Q: The target is bovine lymphocyte antigen 96.

Target sequence: EPREKMWICNSSDASLWYNYCDDMKFPISVKVEPCVTIKGTKGKLHLYYIARRDIQKLYLNLHISIKSMTLPMRKEVICREYGGDYSFCGALKGETVNTTIPFSFQGIRFSPGQYHCVVEAISGNSEEMLFCLNFTIIHYSSLN

Starting minibinder: MFEELVEELKALFSSPDKVIARIFARLYIYASLDPEEVDDFLRYVGKALAGEPKEYKELVEELQ

Predicted starting complex, target first:
């Protein structure tokens, strides 16, 4: 069965989209501008969602696959009890999160191929999964 | 090859957001190396950055 793709960008250099994980179809809007490239990207990540729980402690479990290789799971702490680097740390249940995060990996050349990253966002307070996104990135070959 | 990859990673770790930088660093390492080379590379990075500023060493440890 085809899953609904939430497209972020689709260009001659790359395609990037996400799906919601099974049983975790809680809406979150993720956008990246500009689209990622095989030469790297300097840009912004836009996040929009409505918090289902207070966000005081928050971490991500990251499951990355490249081609046929699955990487060990990686935990990234996002919000700590006494704050965090992001404006949404401390948001209350029902609040709208509308956040822009700048990033840069310009000067990095990603090889062509298919990249997968499952992101599970978990409240450190309740240990509930707040959302789960399955990202797919395809970088296309260059003839140059 | 390992030397060039380390220099590229250093540029990536100057990104404004460290979480996104770490995610993409792992993607880049595993995309650039065969699976059997990754452990060798991580040991190389540990040696290569031993005399570098503390923040680089901490970022490398977080990749593992």
């Amino acid at each position: 069965e085809p899953r609904e793709k939430m497209w972020i960008c689709n260009s001659s250099d790359a395609s990037l989209w996400y799906n919601y994980c099974d049983d975790m179809k809680f809406p979150i809007s993720v956008k990246v501008e500009p689209c990622v490239t095989i030469k790297g990207t300097k840009g912004k990540l836009h996040l929009y969602y409505i918090a289902r729980r207070d966000i005081q402690k928050l971490y991500l479990n990251l499951h990355i696959s490249i081609k046929s290789m699955t990487l060990p799971m990686r935990k990234e702490v996002i919000c700590r009890e006494y704050g965090g680097d992001y404006s949404f740390c401390g948001a209350l249940k029902g609040e709208t999160v509308n956040t822009t995060i700048p990033f840069s990996f310009q000067g990095i050349r990603f090889s062509p191929g298919q990249y997968h990253c499952v992101v599970e966002a978990i409240s450190g307070n309740s240990e509930e999964m707040l959302f789960c996104l399955n990202f797919t990135i395809i970088h296309y070959s260059s003839l140059n | 090859m390992f030397e060039e990859l380390v220099e590229e990673l250093k540029a990536l770790f100057s990104s404004p957001d460290k979480v996104i930088a770490r995610i993409f660093a792992r993607l880049y390492i595993y995309a650039s190396l065969d699976p059997e080379e990754v452990d060798d590379f991580l040991r190389y990075v540990g040696k290569a950055l031993a005399g570098e500023p503390k923040e680089y060493k901490e970022l490398v440890e977080e990749l593992q």

A: All the structures and binding effects that follow come from computation, not measurement.

Q: Which direction does predicted binding move with the binder mutations Ser15→Asn, Phe24→Leu, Ala31→Ser and Pro35→Ile?

A: Sharply downward. In the parent sequence, Ser15 hydrogen-bonds to the backbone of target Ser104, while Phe24, Ala31 and Pro35 rest against target Phe105/Phe110, Ile66/Tyr115 and Met69, respectively. The mutant cannot be placed reliably, so no single mutation can be blamed.

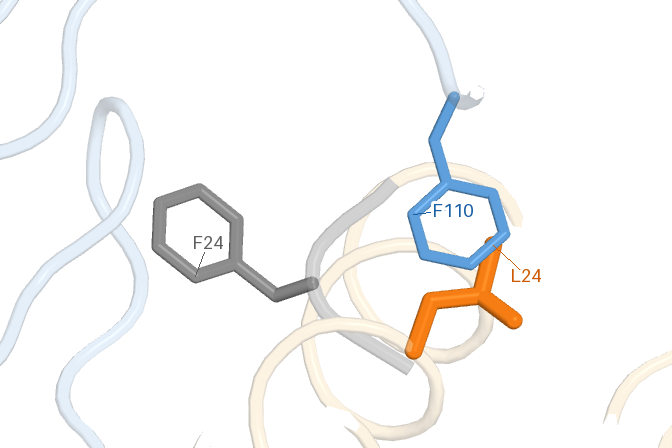
Phe24→Leu near target Phe110, with the old binder overlaid on the new pose, the old side chain gray, the new one orange and target residues blue. Only one of the repeated predictions is pictured each time, with dashes for its possible hydrogen bonds; some don't hold up in repeat predictions, and the text doesn't count them.

Q: Should Glu8→Leu with Tyr30→Val be considered a downgrade?

A: Yes, a predicted downgrade. Glu8, in helix 1, lies against target Ile108, and Tyr30, in helix 2, covers target Met69 and Leu71. Valine may be too short to replace that ring, but the mutant's pose is too uncertain to tell.

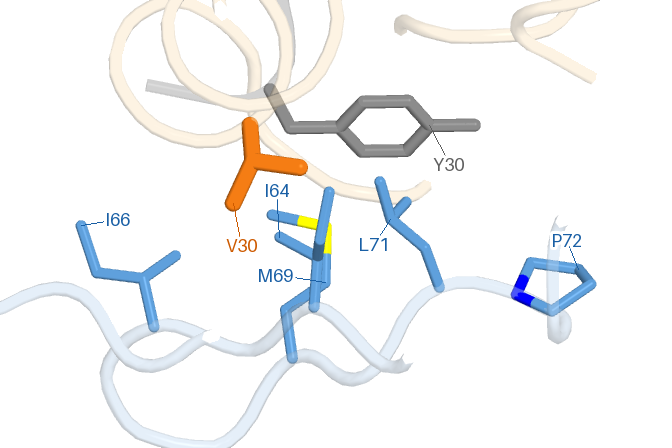
Tyr30→Val with target Ile66, Met69 and Leu71.

Q: Do Ile20→Ala, Tyr28→Trp, Ala31→Ser and Pro35→Lys strengthen binding?

A: No, predicted binding stays about the same. Ser31 adds hydrogen bonds to target Ser111 and Tyr115, and Trp28 adds one to the backbone of target Arg109. However, Ala20 loses target Leu45 and only grazes Phe103, while Lys35 hardly reaches target Met69. The polar gains may offset the lost packing, and the parent sequence stays.

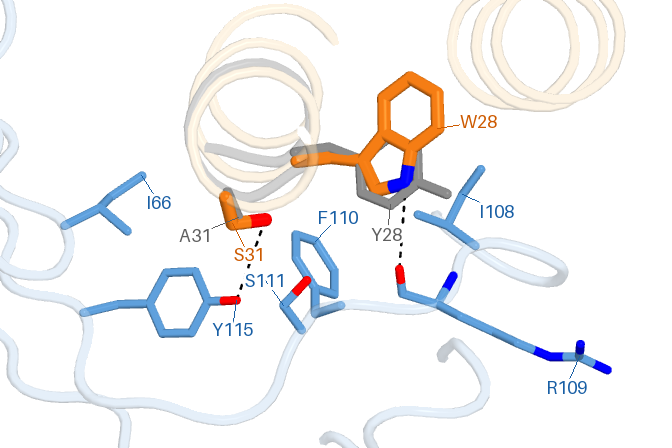
Ala31→Ser and Tyr28→Trp with target Arg109, Ser111 and Tyr115.

Q: Glu8→Asp, Leu27→Phe and Ala31→Ser would impair recognition of the target. True?

A: Not true; recognition is predicted to improve, and this becomes the parent sequence. In helix 2, Phe27 keeps leucine's contacts with target Ile64, Ile66 and Tyr115 and also reaches His116. Ser31 gives up target Ile66 but again hydrogen-bonds to Ser111 and Tyr115, while the shorter Asp8 just brushes target Ile108. Fuller coverage of these largely hydrophobic strands, with a polar anchor alongside, plausibly helps, though no mutation is isolated.

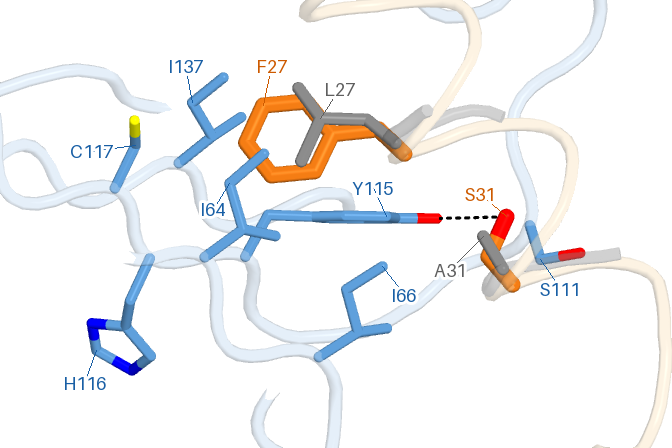
Leu27→Phe and Ala31→Ser with target Ile64, Ser111, Tyr115 and His116.

Q: Where does binding go with Leu12→Ile, Ser15→Asn and Glu37→Lys?

A: Far downward, in the prediction. Leu12 sits against target Phe105 and Ile108, Ser15 bonds to target Ser104, and Glu37, in helix 3, has no lasting target contact. No dependable pose emerges for the mutant, leaving the drop unexplained.

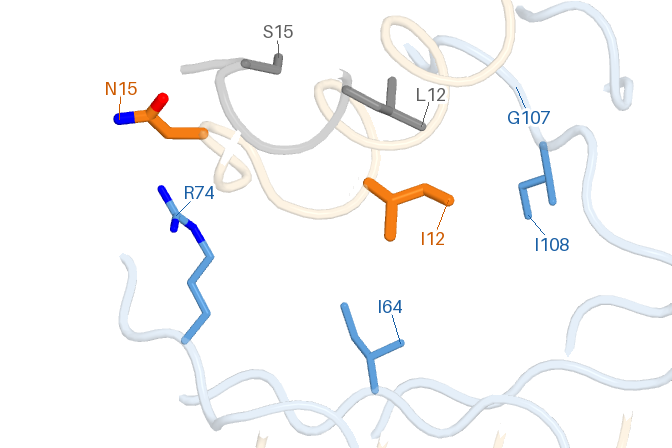
Leu12→Ile and Ser15→Asn near target Ile64, Arg74 and Ile108, with the old binder overlaid on the new pose.

Q: Is the mutant with Ser15→Asn, Phe27→Met and Arg43→Lys a downgrade?

A: No, essentially a lateral move in predicted binding, and it is not kept. Met27 holds target Ile64 and Tyr115 but loses Ile66 and His116, suggesting that a flexible hydrophobic chain can do part of the ring's job. Asn15 preserves the bond to target Ser104 and adds contact with Phe103. Lys43 is off the interface.

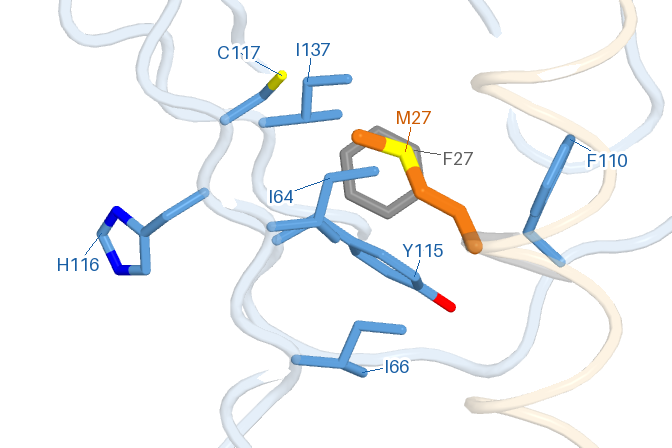
Phe27→Met with target Ile64, Ile66, Tyr115 and His116.

Q: Do Asp8→Trp, Ala11→Asp, Phe24→Trp and Ser31→Gln strengthen binding?

A: No, computed binding gets much weaker, with no trustworthy pose. Phe24 normally nestles among target Phe105, Phe110 and Ile137, and little Ser31 bonds to target Ser111 and Tyr115. Larger replacements may crowd these sites, although the helix 1 mutations at the interface's fringe could also contribute.

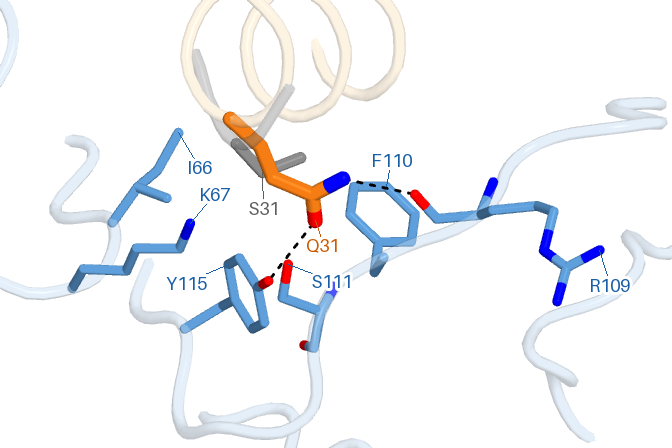
Ser31→Gln with target Ile66, Ser111 and Tyr115.

Q: Leu12→Ile with Glu37→Lys would impair recognition. True?

A: Not true; modelled recognition stays steady, and the parent sequence stands. Ile12, as large and hydrophobic as leucine, still meets target Phe105 and Ile108, and Lys37 makes no stable target contact. This pair alone does not reproduce the earlier collapse with Ser15→Asn.

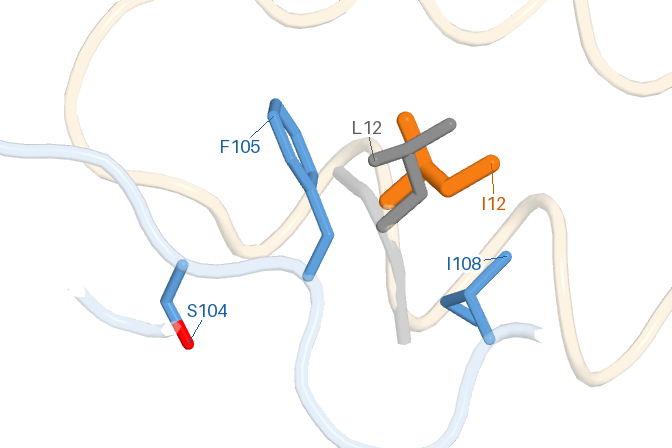
Leu12→Ile with target Phe105 and Ile108.

Q: Which way does binding move with Ser15→Asn and Lys18→Pro?

A: Nowhere; the prediction is flat, and neither is kept. In the loop before helix 2, Asn15 bonds to the backbone of target Ser104 as serine does. Position 18 has no steady target contact either way. Asn15 is tolerated here, so that collapse seems to depend on the combination.

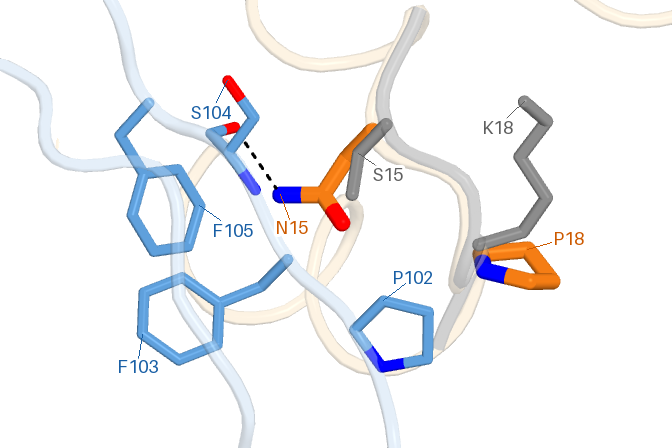
Ser15→Asn and Lys18→Pro with target Phe103 and Ser104.

Q: Should Asp8→Ile, Asp17→Met and Gln64→Glu count as a downgrade?

A: Yes, a computed downgrade. Met17 still touches target Tyr86 and Ile101 but loses aspartate's hydrogen bond to Tyr86. Nearby binder Ser15 lets go of target Ser104, and the terminal Glu64 loses a backbone bond to target Arg74. Closer packing of Ile8 against target Ile108 apparently cannot repay these polar losses.

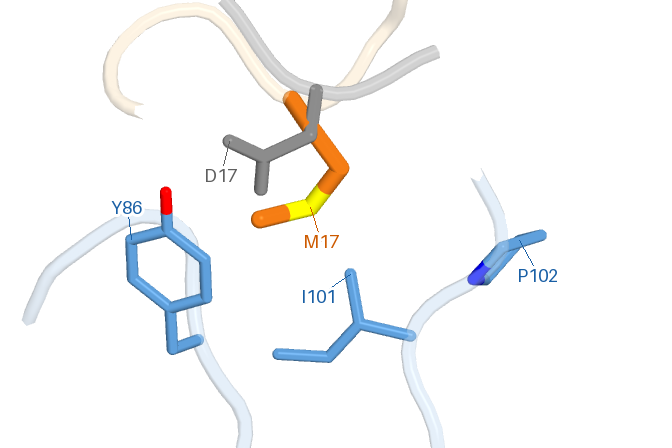
Asp17→Met with target Tyr86, Ile101 and Pro102.

Q: Does Ser15→Asn with Leu42→Tyr strengthen binding?

A: No, expected binding is about the same, so the parent sequence remains. Asn15 again keeps the bond to target Ser104 and touches Phe103, while binder Pro16 and Ile20 lose their hold on that ring. Position 42, in helix 3, stays outside the interface.

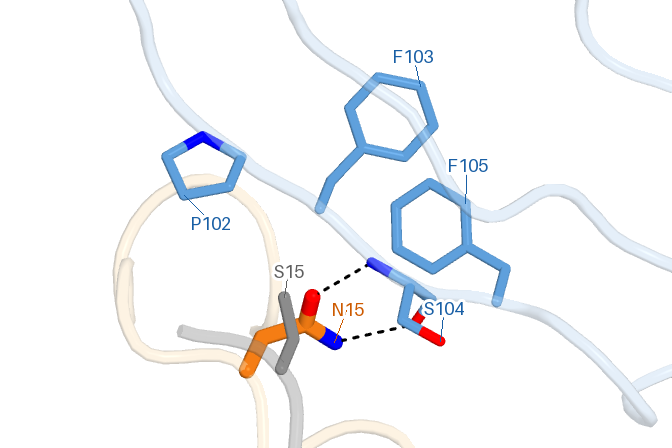
Ser15→Asn with target Phe103 and Ser104.

Q: Pro16→Ile with Phe27→Leu would impair recognition. True?

A: True, predicted recognition is impaired. Ile16 trades target Pro102 for Ser104, and Leu27 loses target Ile64 and His116 while gaining Phe110. New salt bridges from binder Glu4 and Asp8 to target Arg109 do not rescue it. Proline's rigidity in the loop, phenylalanine's reach, or both may matter.

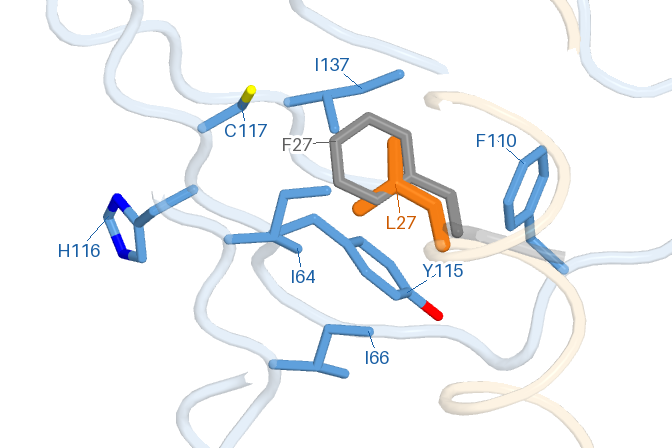
Phe27→Leu with target Ile64, Phe110 and His116.

Q: Which direction does binding take with Leu12→Ile, Phe24→Leu, Leu42→Tyr and Gly51→Asn?

A: Upward, by prediction, and all four enter the parent sequence. Ile12 keeps target Ile108 but loses Phe105. Leu24 keeps target Phe105 and Phe110 but loses Ile137. Tyr42 and Asn51 have no steady target contacts. A possible repulsion between binder Arg22 and target Arg74 disappears, but that also happens in mutants with unchanged outcomes, so the contacts do not explain the gain.

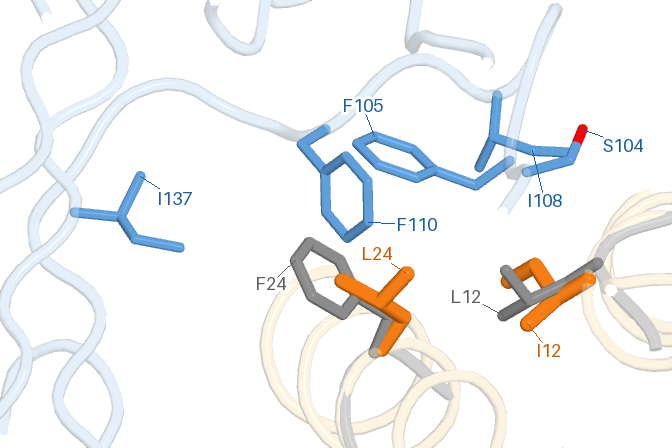
Phe24→Leu and Leu12→Ile with target Phe105, Ile108, Phe110 and Ile137.

Q: Are Ser15→His, Pro16→Asn and Arg26→Met together a downgrade?

A: No, a predicted lateral move, which is not carried forward. His15 scarcely meets target Ser104, but Asn16 takes over the hydrogen bond to its backbone. In helix 2, Met26 keeps target Ile64 and Leu71, shedding both a bond to target Pro72 and a positive charge beside target Arg74. These exchanges may balance.

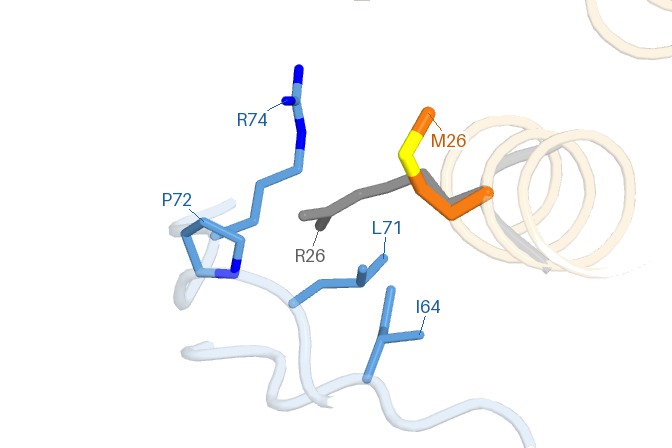
Arg26→Met with target Ile64, Leu71, Pro72 and Arg74.

Q: Do Leu5→Glu, Ser15→Asn, Arg26→Met and Gln64→Leu strengthen binding?

A: No, modelled binding gets weaker. Asn15 holds target Ser104, but Met26 loses target Leu71 and Pro72, and Leu64 loses a faint touch on target Arg74. Binder Leu24 and Pro35 also slip off target Phe110 and Met69. Position 5 has no steady target contact, so a charge there might instead unsettle the binder's fold.

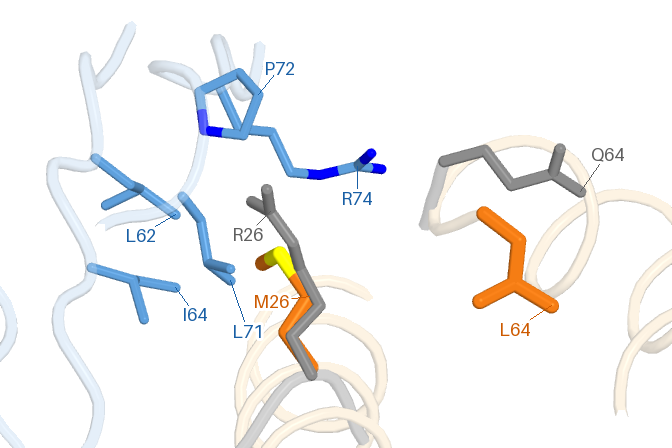
Arg26→Met and Gln64→Leu with target Ile64, Leu71 and Arg74.

Q: Arg26→Met with Glu37→Lys would impair recognition. True?

A: Not true; predicted recognition improves slightly, and both join the parent sequence. Met26 loses the backbone bond to target Pro72 but still lies against target Ile64, Leu71 and Arg74, now without bringing two positive charges together. That relief may help, though Lys37, away from the interface, could share the credit.

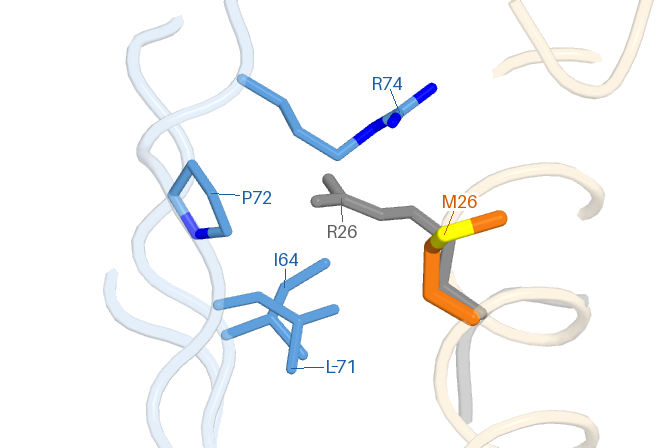
Arg26→Met with target Ile64, Leu71, Pro72 and Arg74.

Q: Where does binding move with Met26→Arg and Gln64→Arg?

A: Nowhere much in the prediction, so the parent sequence stays. Arg26 restores both the bond to target Pro72 and the like-charge encounter with target Arg74. The backbones of binder Arg64 and Glu62 bond to that same arginine, perhaps compensating. Any preference for methionine looks small.

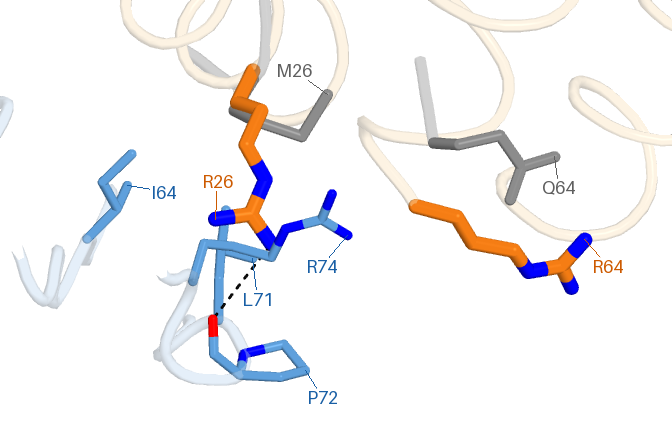
Met26→Arg and Gln64→Arg with target Pro72 and Arg74.

Q: Should Arg22→Asp with Leu24→Trp be considered a downgrade?

A: Yes, a large predicted downgrade, without a reliable pose. Arg22 forms a salt bridge with target Glu76, which aspartate would probably repel. Leu24 fits against target Phe105 and Phe110, where tryptophan may be too bulky. Either could be responsible.

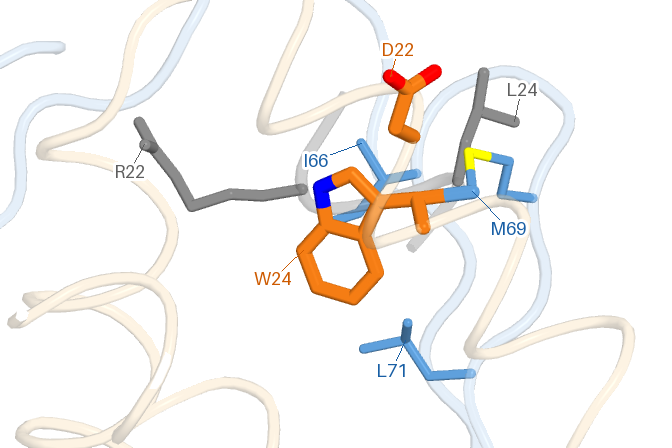
Leu24→Trp and Arg22→Asp near target Ile66, Met69 and Leu71, with the old binder overlaid on the new pose.

Q: Do Arg22→Lys, Phe27→Tyr and Tyr28→Val strengthen binding?

A: No, predicted binding stays about the same, and none is kept. Lys22 preserves the salt bridge to target Glu76. Tyr27 retains most of the ring's packing and hydrogen-bonds to the backbone of target His116, while the smaller Val28 keeps target Phe110 but loses Ile108. Conserving the charge and the ring may cushion that loss.

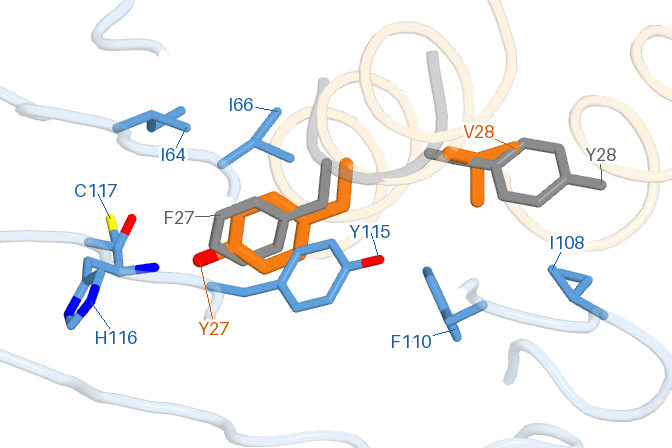
Phe27→Tyr and Tyr28→Val with target Ile108, Phe110, Tyr115 and His116.

Q: Which design is best overall?

A: The one carrying Glu8→Asp, Leu12→Ile, Phe24→Leu, Arg26→Met, Leu27→Phe, Ala31→Ser, Glu37→Lys, Leu42→Tyr and Gly51→Asn. It is predicted to be far better than the start, with moderate confidence in its modelled interface.

Final sequence: MFEELVEDLKAIFSSPDKVIARILAMFYIYSSLDPEKVDDFYRYVGKALANEPKEYKELVEELQ

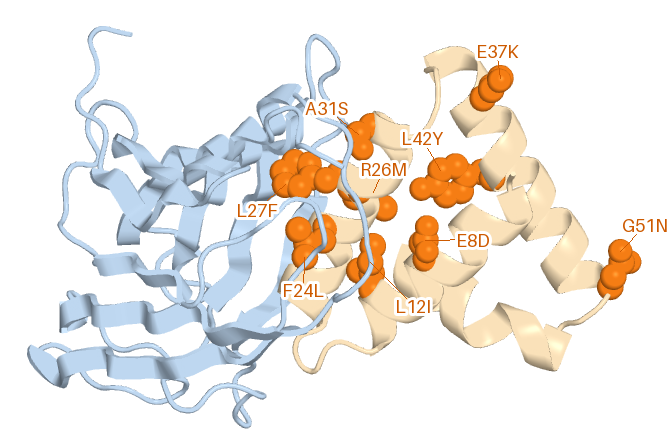
The final complex, with the target pale blue, the binder pale orange and side chains that differ from the start as orange spheres.

Q: What does this target want from a binder?

A: The predictions favor a hydrophobic face on helix 2. Binder position 27 suits a long or aromatic side chain against target Ile64 and Tyr115, with phenylalanine retained and methionine or tyrosine tolerated. Leucine suffices at 24 against target Phe105 and Phe110, while Met26 and Tyr30 cover the patch around target Leu71. From helix 1, Ile12 meets target Ile108.

They also favor polar anchors around that face: a small Ser31 by target Ser111 and Tyr115, a positive charge at 22 for target Glu76, Asp17 for target Tyr86, and a hydrogen bond from 15 or 16 to the backbone of target Ser104.

The predictions argue against tryptophan at binder position 24, glutamine at 31, valine at 30, an acid at 5 or 22, isoleucine at 16, and hydrophobic replacements at 8 or 17. Each appears only alongside other mutations, so these cautions remain inferences, and even mutations tolerated separately can fare badly together.